User: The target is the methyltransferase type 11 domain-containing protein from Emiliania huxleyi.

Target sequence: MATSIMASGDVGGEAGKGMAPEEARALYDDWGDGYTTSVESWGYTMPHEIAAALASLADDAPSFSGKILDAGAGDGLSGRELRAAGFKNADITGADLSPKLLEIAASRSVYDQLKQLDLSQRLPFECESFDMVSCVGTLTYLAPSSGVLAEFVRVTKPGGHICYNIRTDHKLAWLETEKAMVANGSWQLLTETEPRPYLPNNPDYADKVLTVISCYRKTV

Starting minibinder: MSREFTEEEEAFMRWLIEEFERFLRMAIRQRDESGVPISLDDDPDISIADFFLFKGLGSLPDDPLGRELRRRMREEFRRVVREAERERRRRR

This is the structural model for those sequences.
Amino acid sequence: MATSIMASGDVGGEAGKGMAPEEARALYDDWGDGYTTSVESWGYTMPHEIAAALASLADDAPSFSGKILDAGAGDGLSGRELRAAGFKNADITGADLSPKLLEIAASRSVYDQLKQLDLSQRLPFECESFDMVSCVGTLTYLAPSSGVLAEFVRVTKPGGHICYNIRTDHKLAWLETEKAMVANGSWQLLTETEPRPYLPNNPDYADKVLTVISCYRKTV
Amino acid sequence: MSREFTEEEEAFMRWLIEEFERFLRMAIRQRDESGVPISLDDDPDISIADFFLFKGLGSLPDDPLGRELRRRMREEFRRVVREAERERRRRR
């Protein structure tokens, strides 16, 4: 249910009362700025910052040939930034609930695989499949009770890395889960940033919406 | 305000407002479950921006249609969140 918000396009209003959903989305895309252009203009640095954090955890990102899960890939900005950070030889799987966004992600040619999946459910990957997990701008719409962080740990190899951001107005809800997973030996906190603006040039967010980047290592 | 919108523009705004309402109700449920509820004290424009990010929609243009749509989305935020606040009080 938590990530069913990401699937709300299927549960959206009935455009049949004057407009089909596909037609309405096309009109918006023609009338509005593109999603990628908009987030870039707003100063959306999370894809870049998390990719850089992962690159710093790899001994040499260009030679890294392991597997990366981009959980909540969206339109693929995070996958693009992973490649730009030097992960040119990594096997990158992008995962998102939205088939529309995954079409855009596919057009960027930065992923080895793209999968439609619901992050609030058991991930369709075997245990210990990935060397790294990235989750950019996605946890805002998931509850800690979804078990998503435990799933990130499950699919990560021992000693692998998990990096994500959470808005500060949501962070308190996640702290109990994050700390419990440290205490039970699931992972170890490596770094956590000070709060920073999420979209500094978005007039609605400005300095009001802040985010924190956290990086963990799955226990060996 | 005095500008009439075409039937196509009105249908388009209805579609977006219905999508925004669905987003709000699901976000409210999730935020309630997380212990960080959305309230009328929150800035509706933050929820509007959240919606555009979530749906993969770009910036709302600063033209008469975009300004009217934002006005309607603010009204919808207040309507839906007020319902949620009343429901929370009944559960107390």
């Amino acid at each position: 249910m938590a990530t069913s918000i990401m699937a709300s396009g299927d549960v959206g209003g009935e455009a049949g009362k004057g407009m089909a959903p596909e037609e309405a989305r096309a009109l918006y895309d023609d009338w509005g700025d593109g999603y990628t252009t908009s987030v870039e203009s707003w100063g959306y640095t999370m894809p870049h910052e998390i990719a850089a954090a992962l690159a710093s955890l790899a001994d040499d990102a260009p030679s890294f040939s392991g597997k990366i899960l981009d959980a909540g890939a969206g339109d693929g900005l995070s996958g693009r930034e992973l490649r730009a950070a030097g992960f040119k030889n990594a096997d990158i799987t992008g995962a998102d609930l939205s088939p529309k966004l995954l079409e855009i992600a596919a057009s960027r040619s930065v992923y080895d695989q793209l999968k439609q999946l619901d992050l609030s459910q058991r991930l369709p990957f075997e245990c210990e499949s990935f060397d790294m997990v990235s989750c950019v701008g996605t946890l805002t719409y998931l509850a800690p009770s979804s078990g998503v962080l435990a799933e990130f740990v499950r699919v990560t190899k021992p000693g692998g890395h998990i990096c994500y951001n959470i808005r500060t107005d949501h962070k308190l809800a996640w702290l109990e889960t994050e700390k419990a997973m440290v205490a039970n030996g699931s992972w170890q906190l490596l770094t956590e940033t000070e709060p920073r603006p999420y979209l500094p040039n978005n007039p609605d967010y400005a300095d009001k919406v802040l985010t924190v980047i956290s990086c963990y290592r799955k226990t060996v | 305000m005095s500008r009439e919108f075409t039937e196509e523009e009105e249908a388009f705004m209805r579609w977006l407002i219905e999508e925004f309402e669905r987003f709000l109700r699901m976000a409210i449920r999730q935020r309630d479950e997380s212990g960080v509820p959305i309230s009328l004290d929150d800035d509706p424009d933050i929820s509007i921006a959240d919606f555009f990010l979530f749906k993969g929609l770009g910036s709302l243009p600063d033209d008469p249609l975009g300004r009217e749509l934002r006005r309607r989305m603010r009204e919808e935020f207040r309507r839906v969140v007020r319902e949620a606040e009343r429901e929370r009080r009944r559960r107390r």

Reply: All structures and binding effects here are computed predictions that experiments would have to confirm.

User: What happens to affinity when W15F, V36L and S59A enter the binder?

Reply: Predicted affinity rises, and all three are kept. Binder Trp15 lay against target Ala24 and Arg25; the smaller Phe15 meets Ile5, Pro21 and Ala24. In a binder loop, Val36 only grazed target Asp169, whereas Leu36 reaches His170 and Ala173. Binder Ala59 gives up serine's side-chain hydrogen bond to target Ser38 but keeps the backbone one and touches Trp42. Better nonpolar fit may explain the gain, though no substitution is isolated.

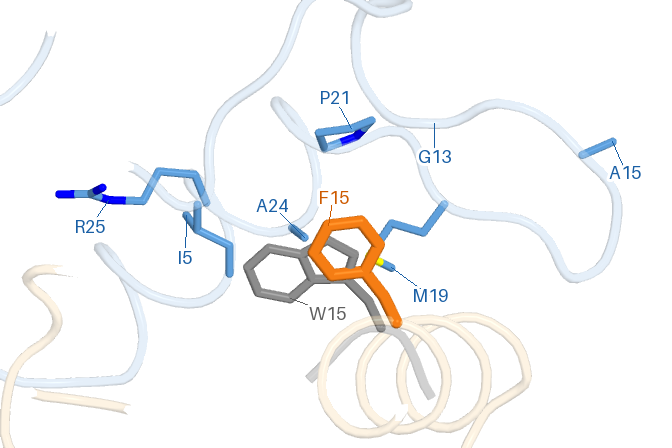
W15F, with the old side chain gray, the new one orange, and target residues including Ile5, Pro21 and Ala24 blue. Throughout, dashed lines are the polar contacts of just the one model drawn; the discussion ignores those that don't recur across predictions.

User: Are A49I, L53M and K55F favourable for binding?

Reply: Yes, they are predicted to be favourable, and this candidate becomes the best design so far. All lie in the binder's second helix. Ile49 keeps alanine's contacts with target Asp204 and Tyr205. Flexible Met53 retains target Tyr35 and trades Tyr205 for Tyr44 and Leu199. Where lysine made little contact, Phe55 rests on target Ser4 and Ile5, its backbone bonding to Arg25.

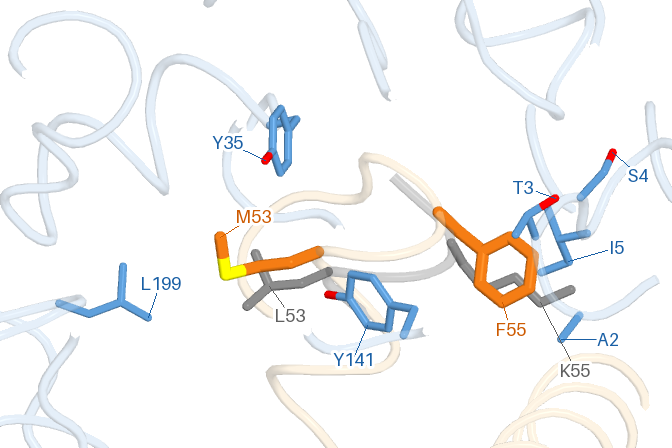
L53M and K55F, with target residues including Ser4, Ile5, Tyr35 and Leu199.

User: Does the F23N candidate gain or lose affinity compared with the best design so far?

Reply: It loses a great deal of predicted affinity and is dropped. Phe23, in the binder's first helix, packs against target Tyr141, which asparagine scarcely reaches. The binder shifts, losing its Gln30 hydrogen bond to that tyrosine's backbone. The phenyl ring probably helps seat the helix in a way a small polar amide cannot.

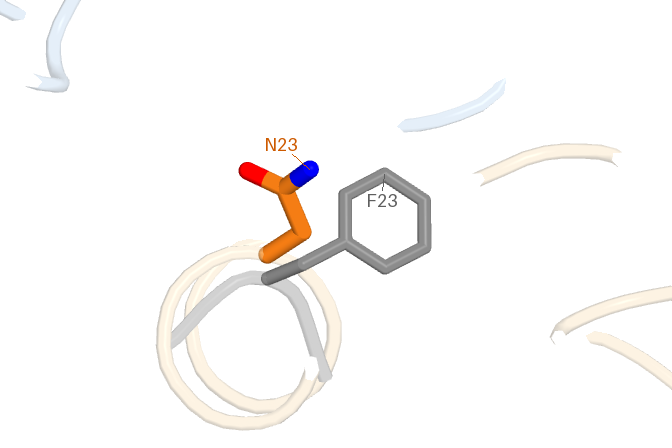
F23N, with the old binder laid onto the new pose.

User: What would you anticipate from F12M, F15N and F54S?

Reply: A steep decline in predicted binding, so none is kept. Binder Met12 loses phenylalanine's contacts with target Met19 and Tyr28. Binder Asn15 bonds to the target's Met19 backbone but leaves Pro21, and binder Ser54 lets go of target Tyr141. The pose shifts, plausibly because three rings that covered nonpolar surface disappear together.

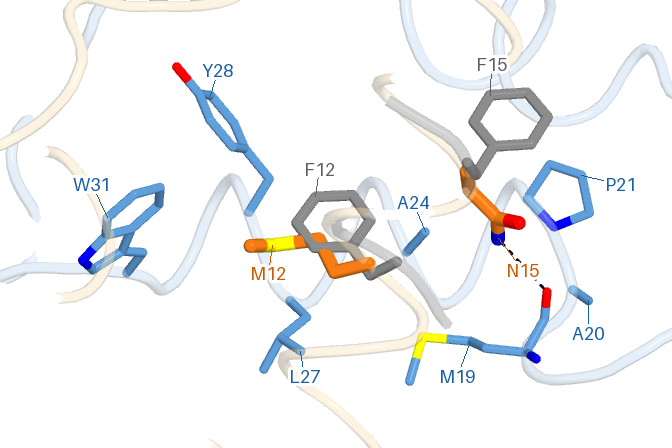
F12M and F15N, with target residues including Met19, Ala24, Tyr28 and Trp31.

User: In the model, do L16R, D45Y and F54W tighten or loosen the complex?

Reply: They loosen the modelled complex greatly and are discarded. Binder Leu16, Asp45 and Phe54 touched target Tyr28, Asp204 and Tyr141, respectively. The candidate cannot be placed reliably, so a poorly accommodated charge at 16 or crowding at 54 is only a guess.

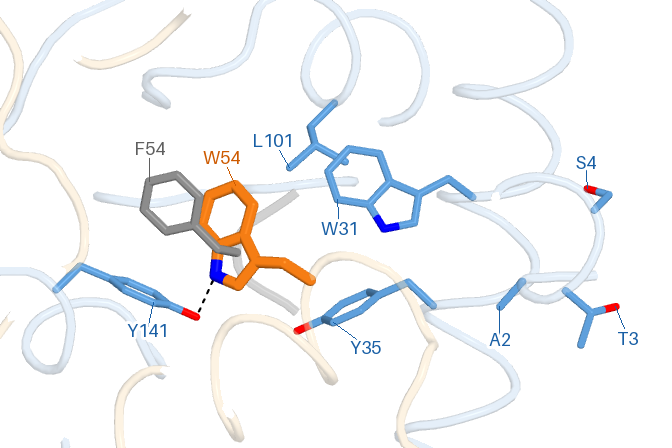
F54W, with target residues including Tyr35, Leu101 and Tyr141.

User: Do F55L, G56Q and L60I leave binding unchanged?

Reply: No, predicted binding drops sharply, and they are set aside. The backbones of binder Phe55 and Gly56 bonded to target Arg25, while binder Leu60 touched target Tyr28 and Trp31. Glycine may allow a loop shape that glutamine resists, but there is no dependable new pose to check.

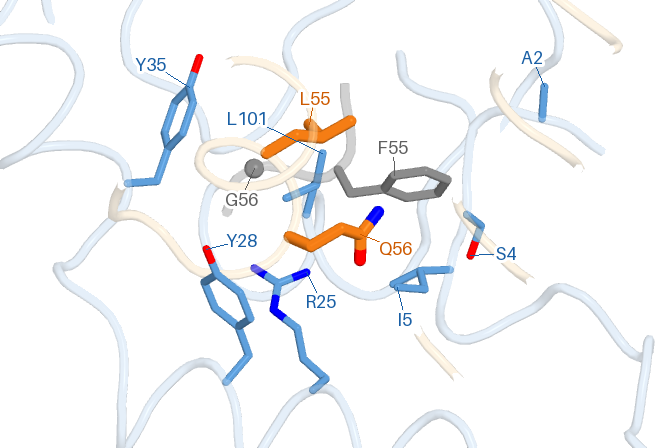
F55L and G56Q laid onto the earlier pose, with target residues including Ile5, Arg25 and Tyr28.

User: How does affinity respond to F15H, E33V and I46Q?

Reply: Predicted affinity falls steeply, so the best design so far stands. Binder Phe15 covered target Met19, Pro21 and Ala24, binder Ile46 met target Tyr205 and Val209, and binder Glu33 bonded to target Ser145. The new arrangement is uncertain, but making two nonpolar contacts more polar and removing a hydrogen-bonding group could each hurt.

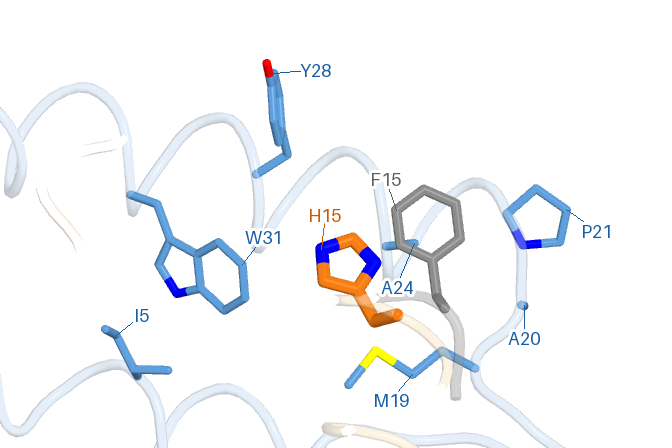
F15H, with target residues including Met19, Pro21 and Ala24.

User: Is A27M a favourable substitution?

Reply: Yes, the prediction is favourable, and it is carried forward. Ala27, in the binder's first helix, had no consistent target contact. Methionine reaches target Thr140 and Tyr141, suggesting that its longer nonpolar side chain fills unused space beside the tyrosine.

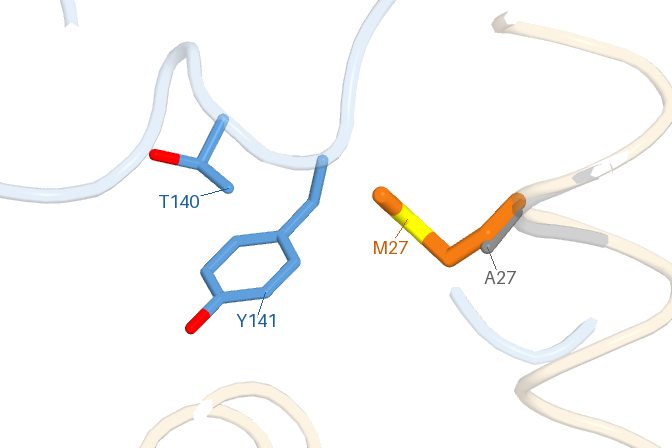
A27M, with target Thr140 and Tyr141.

User: Does a candidate with L16M, Q30I and L60I gain or lose affinity?

Reply: It loses heavily in the prediction and is not kept. Binder Leu16 and Leu60 both touched target Trp31, while binder Gln30 hydrogen-bonded to the backbone of target Tyr141 and Leu142. Isoleucine's side chain cannot make those bonds, though this candidate has no trustworthy pose and does not separate the substitutions.

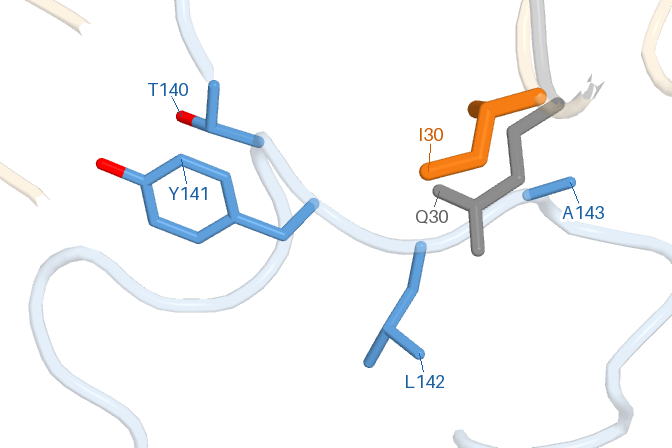
Q30I laid onto the earlier pose, with target Thr140, Tyr141, Leu142 and Ala143.

User: What would you expect from Q30I alone?

Reply: A large decline in predicted binding, again without a reliable pose, so binder Gln30 stays. This substitution suffices to disrupt the modelled complex, probably because the target's backbone at Tyr141 and Leu142 needs a polar partner. It leaves the effects of L16M and L60I open.

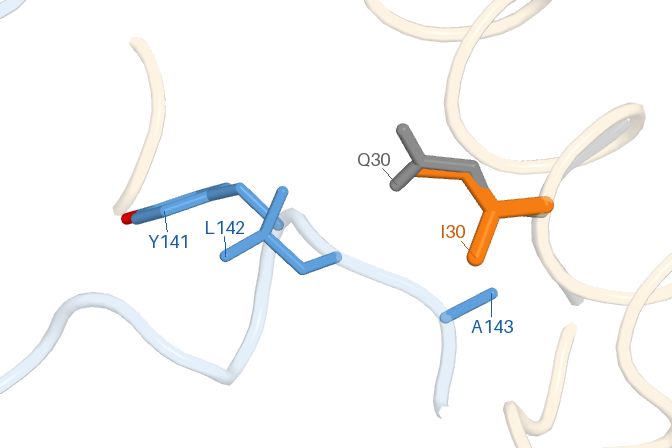
Q30I laid onto the earlier pose, with target Tyr141, Leu142 and Ala143.

User: Do F15R, I49Q and L60I tighten or loosen the complex?

Reply: They loosen it markedly in the model and are dropped. Binder Phe15, which lies on target Tyr28 in the best design so far, becomes an arginine that just brushes Ala24. Binder Gln49 keeps target Tyr205 and bonds to Asn202, and binder Ile60 retains target Trp31. Lost nonpolar packing at 15 is a plausible cause, though not isolated.

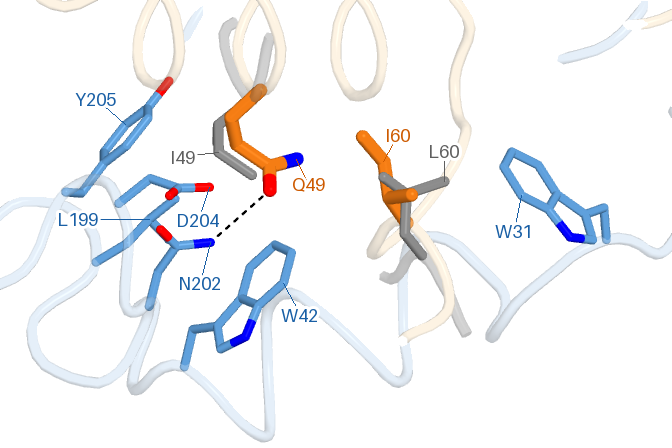
I49Q and L60I, with target residues including Trp31, Trp42, Asn202 and Tyr205.

User: Is binding unchanged by R14E, R22T and D50N?

Reply: Yes, predicted binding is about the same, and they are not adopted. Binder positions 14 and 22 make no lasting target contact before or after. Binder Asn50 loses aspartate's salt bridge to target Arg167 but preserves hydrogen bonds to Tyr141 and Tyr205. The charge may be dispensable, unless the other substitutions compensate.

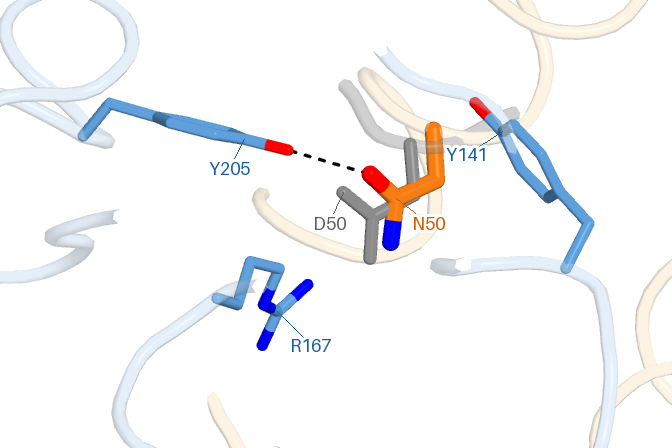
D50N, with target Tyr141, Arg167 and Tyr205.

User: What happens to affinity with F55G?

Reply: Predicted affinity holds roughly steady, and binder Phe55 stays. In the current model it only skims target Leu101, while glycine bonds through its backbone to target Arg25. The ring apparently contributes little.

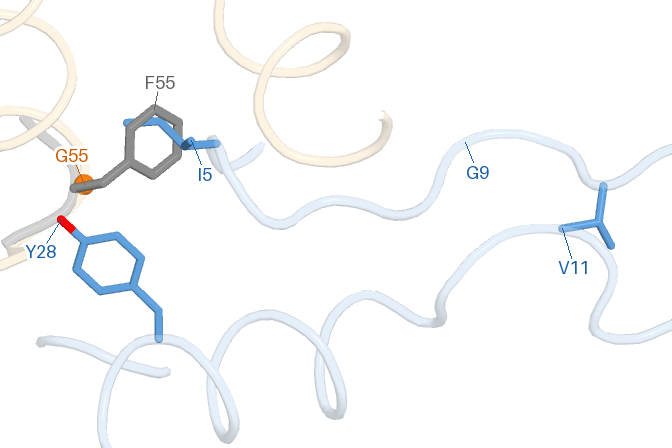
F55G, with target residues including Ile5 and Tyr28.

User: Are F23H, L36D and L60Y favourable?

Reply: No, they are predicted to be strongly unfavourable, and none is kept. Binder His23 still meets target Tyr141, and binder Tyr60 still meets target Trp31. Binder Asp36 loses leucine's packing against target His170 and Ala173 and only grazes Asp169 and His170. Trading nonpolar contact for a negative charge near another may hurt, though the other substitutions could contribute.

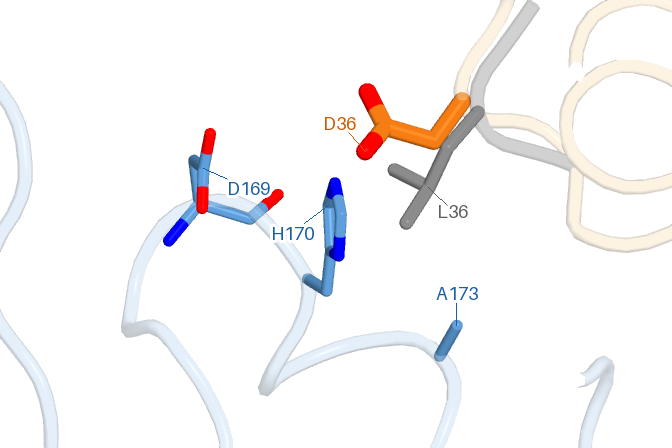
L36D, with target Asp169, His170 and Ala173.

User: Does the candidate with F15L, I49G and F55K gain or lose affinity?

Reply: Neither; predicted affinity is roughly conserved, and they are not retained. Binder Leu15 keeps target Tyr28 and adds Ile5, so another hydrophobic side chain seems acceptable there. Binder Gly49 largely loses contact with target Asn202 and Tyr205, and binder Lys55, like the ring it replaces, hardly engages the target. Small gains and losses may cancel.

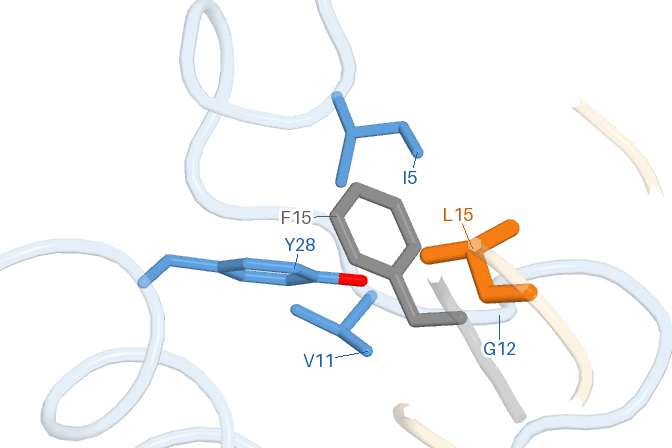
F15L, with target residues including Ile5 and Tyr28.

User: What would you anticipate from I49V, F52L and L60I?

Reply: An improvement in predicted binding, making this the best design so far. Binder Val49 keeps target Tyr205 but leaves Asn202, binder Leu52 gives up phenylalanine's contact with target Trp31, and binder Ile60 stays against that tryptophan. These contacts do not explain the gain. Still, L60I, present in several much poorer candidates, is evidently tolerated here.

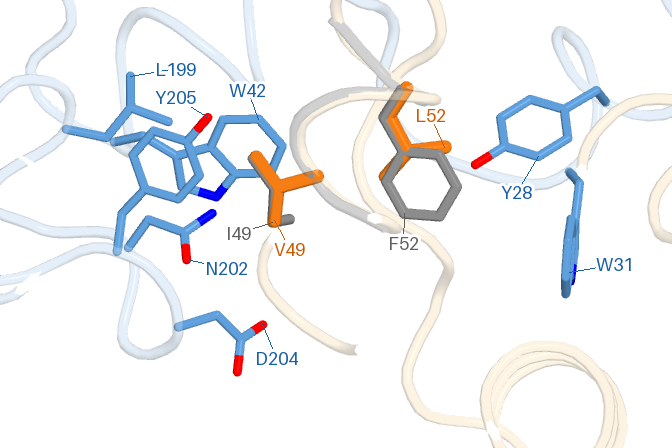
I49V and F52L, with target residues including Trp31, Asn202 and Tyr205.

User: Does F55T tighten or loosen the complex?

Reply: Neither; predicted binding is essentially unchanged, so the substitution is not taken up. Binder Phe55 now touches target Ile5 and Met6; threonine keeps Met6 and the backbone bond to Arg25. Side-chain identity again seems to matter little here.

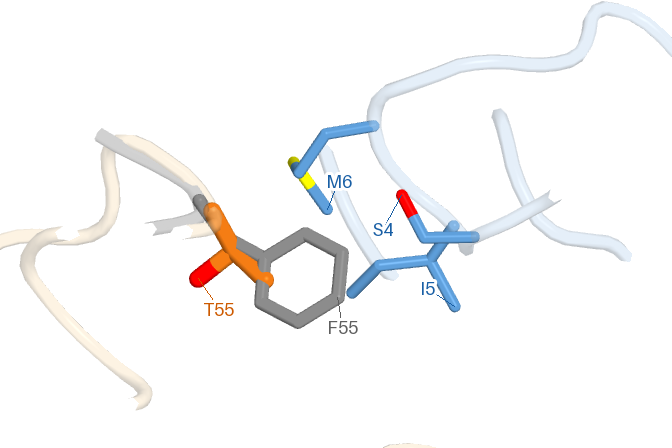
F55T, with target Ser4, Ile5 and Met6.

User: Which design is best overall, and what does this target want from a binder?

Reply: The best carries W15F, A27M, V36L, A49V, F52L, L53M, K55F, S59A and L60I. It is predicted to bind far better than the start, with a confidently modelled interface.

Final sequence: MSREFTEEEEAFMRFLIEEFERFLRMMIRQRDESGLPISLDDDPDISIVDFLMFFGLGAIPDDPLGRELRRRMREEFRRVVREAERERRRRR

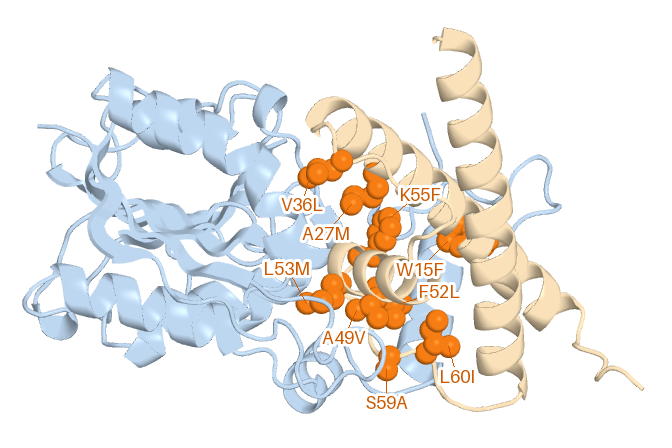
The final complex, with the target pale blue, the binder pale orange and side chains that differ from the start as orange spheres.

The predictions favor hydrophobic cover for the target's aromatic residues. Binder Phe23, Met27 and Phe54 surround target Tyr141, with single substitutions supporting the first two. Binder Phe12, Phe15, Leu16 and Ile60 cover the target surface from Met19 to Trp31, while binder Ile46 and Val49 meet target Tyr205. Binder Leu36 and Met53 extend the nonpolar contact, although both arrived alongside other substitutions.

They also favor hydrogen-bonding side chains at binder position 30, where glutamine meets the target backbone around Leu142, and at 50, where aspartate or asparagine meets target Tyr205. Binder position 55 accepts varied side chains. Avoid a small polar residue at 23 or a nonpolar one at 30. With less certainty, since the evidence comes from combined substitutions, avoid polar or charged residues at 15, a negative charge at 36, and replacing binder Phe12, Phe54 or Gly56.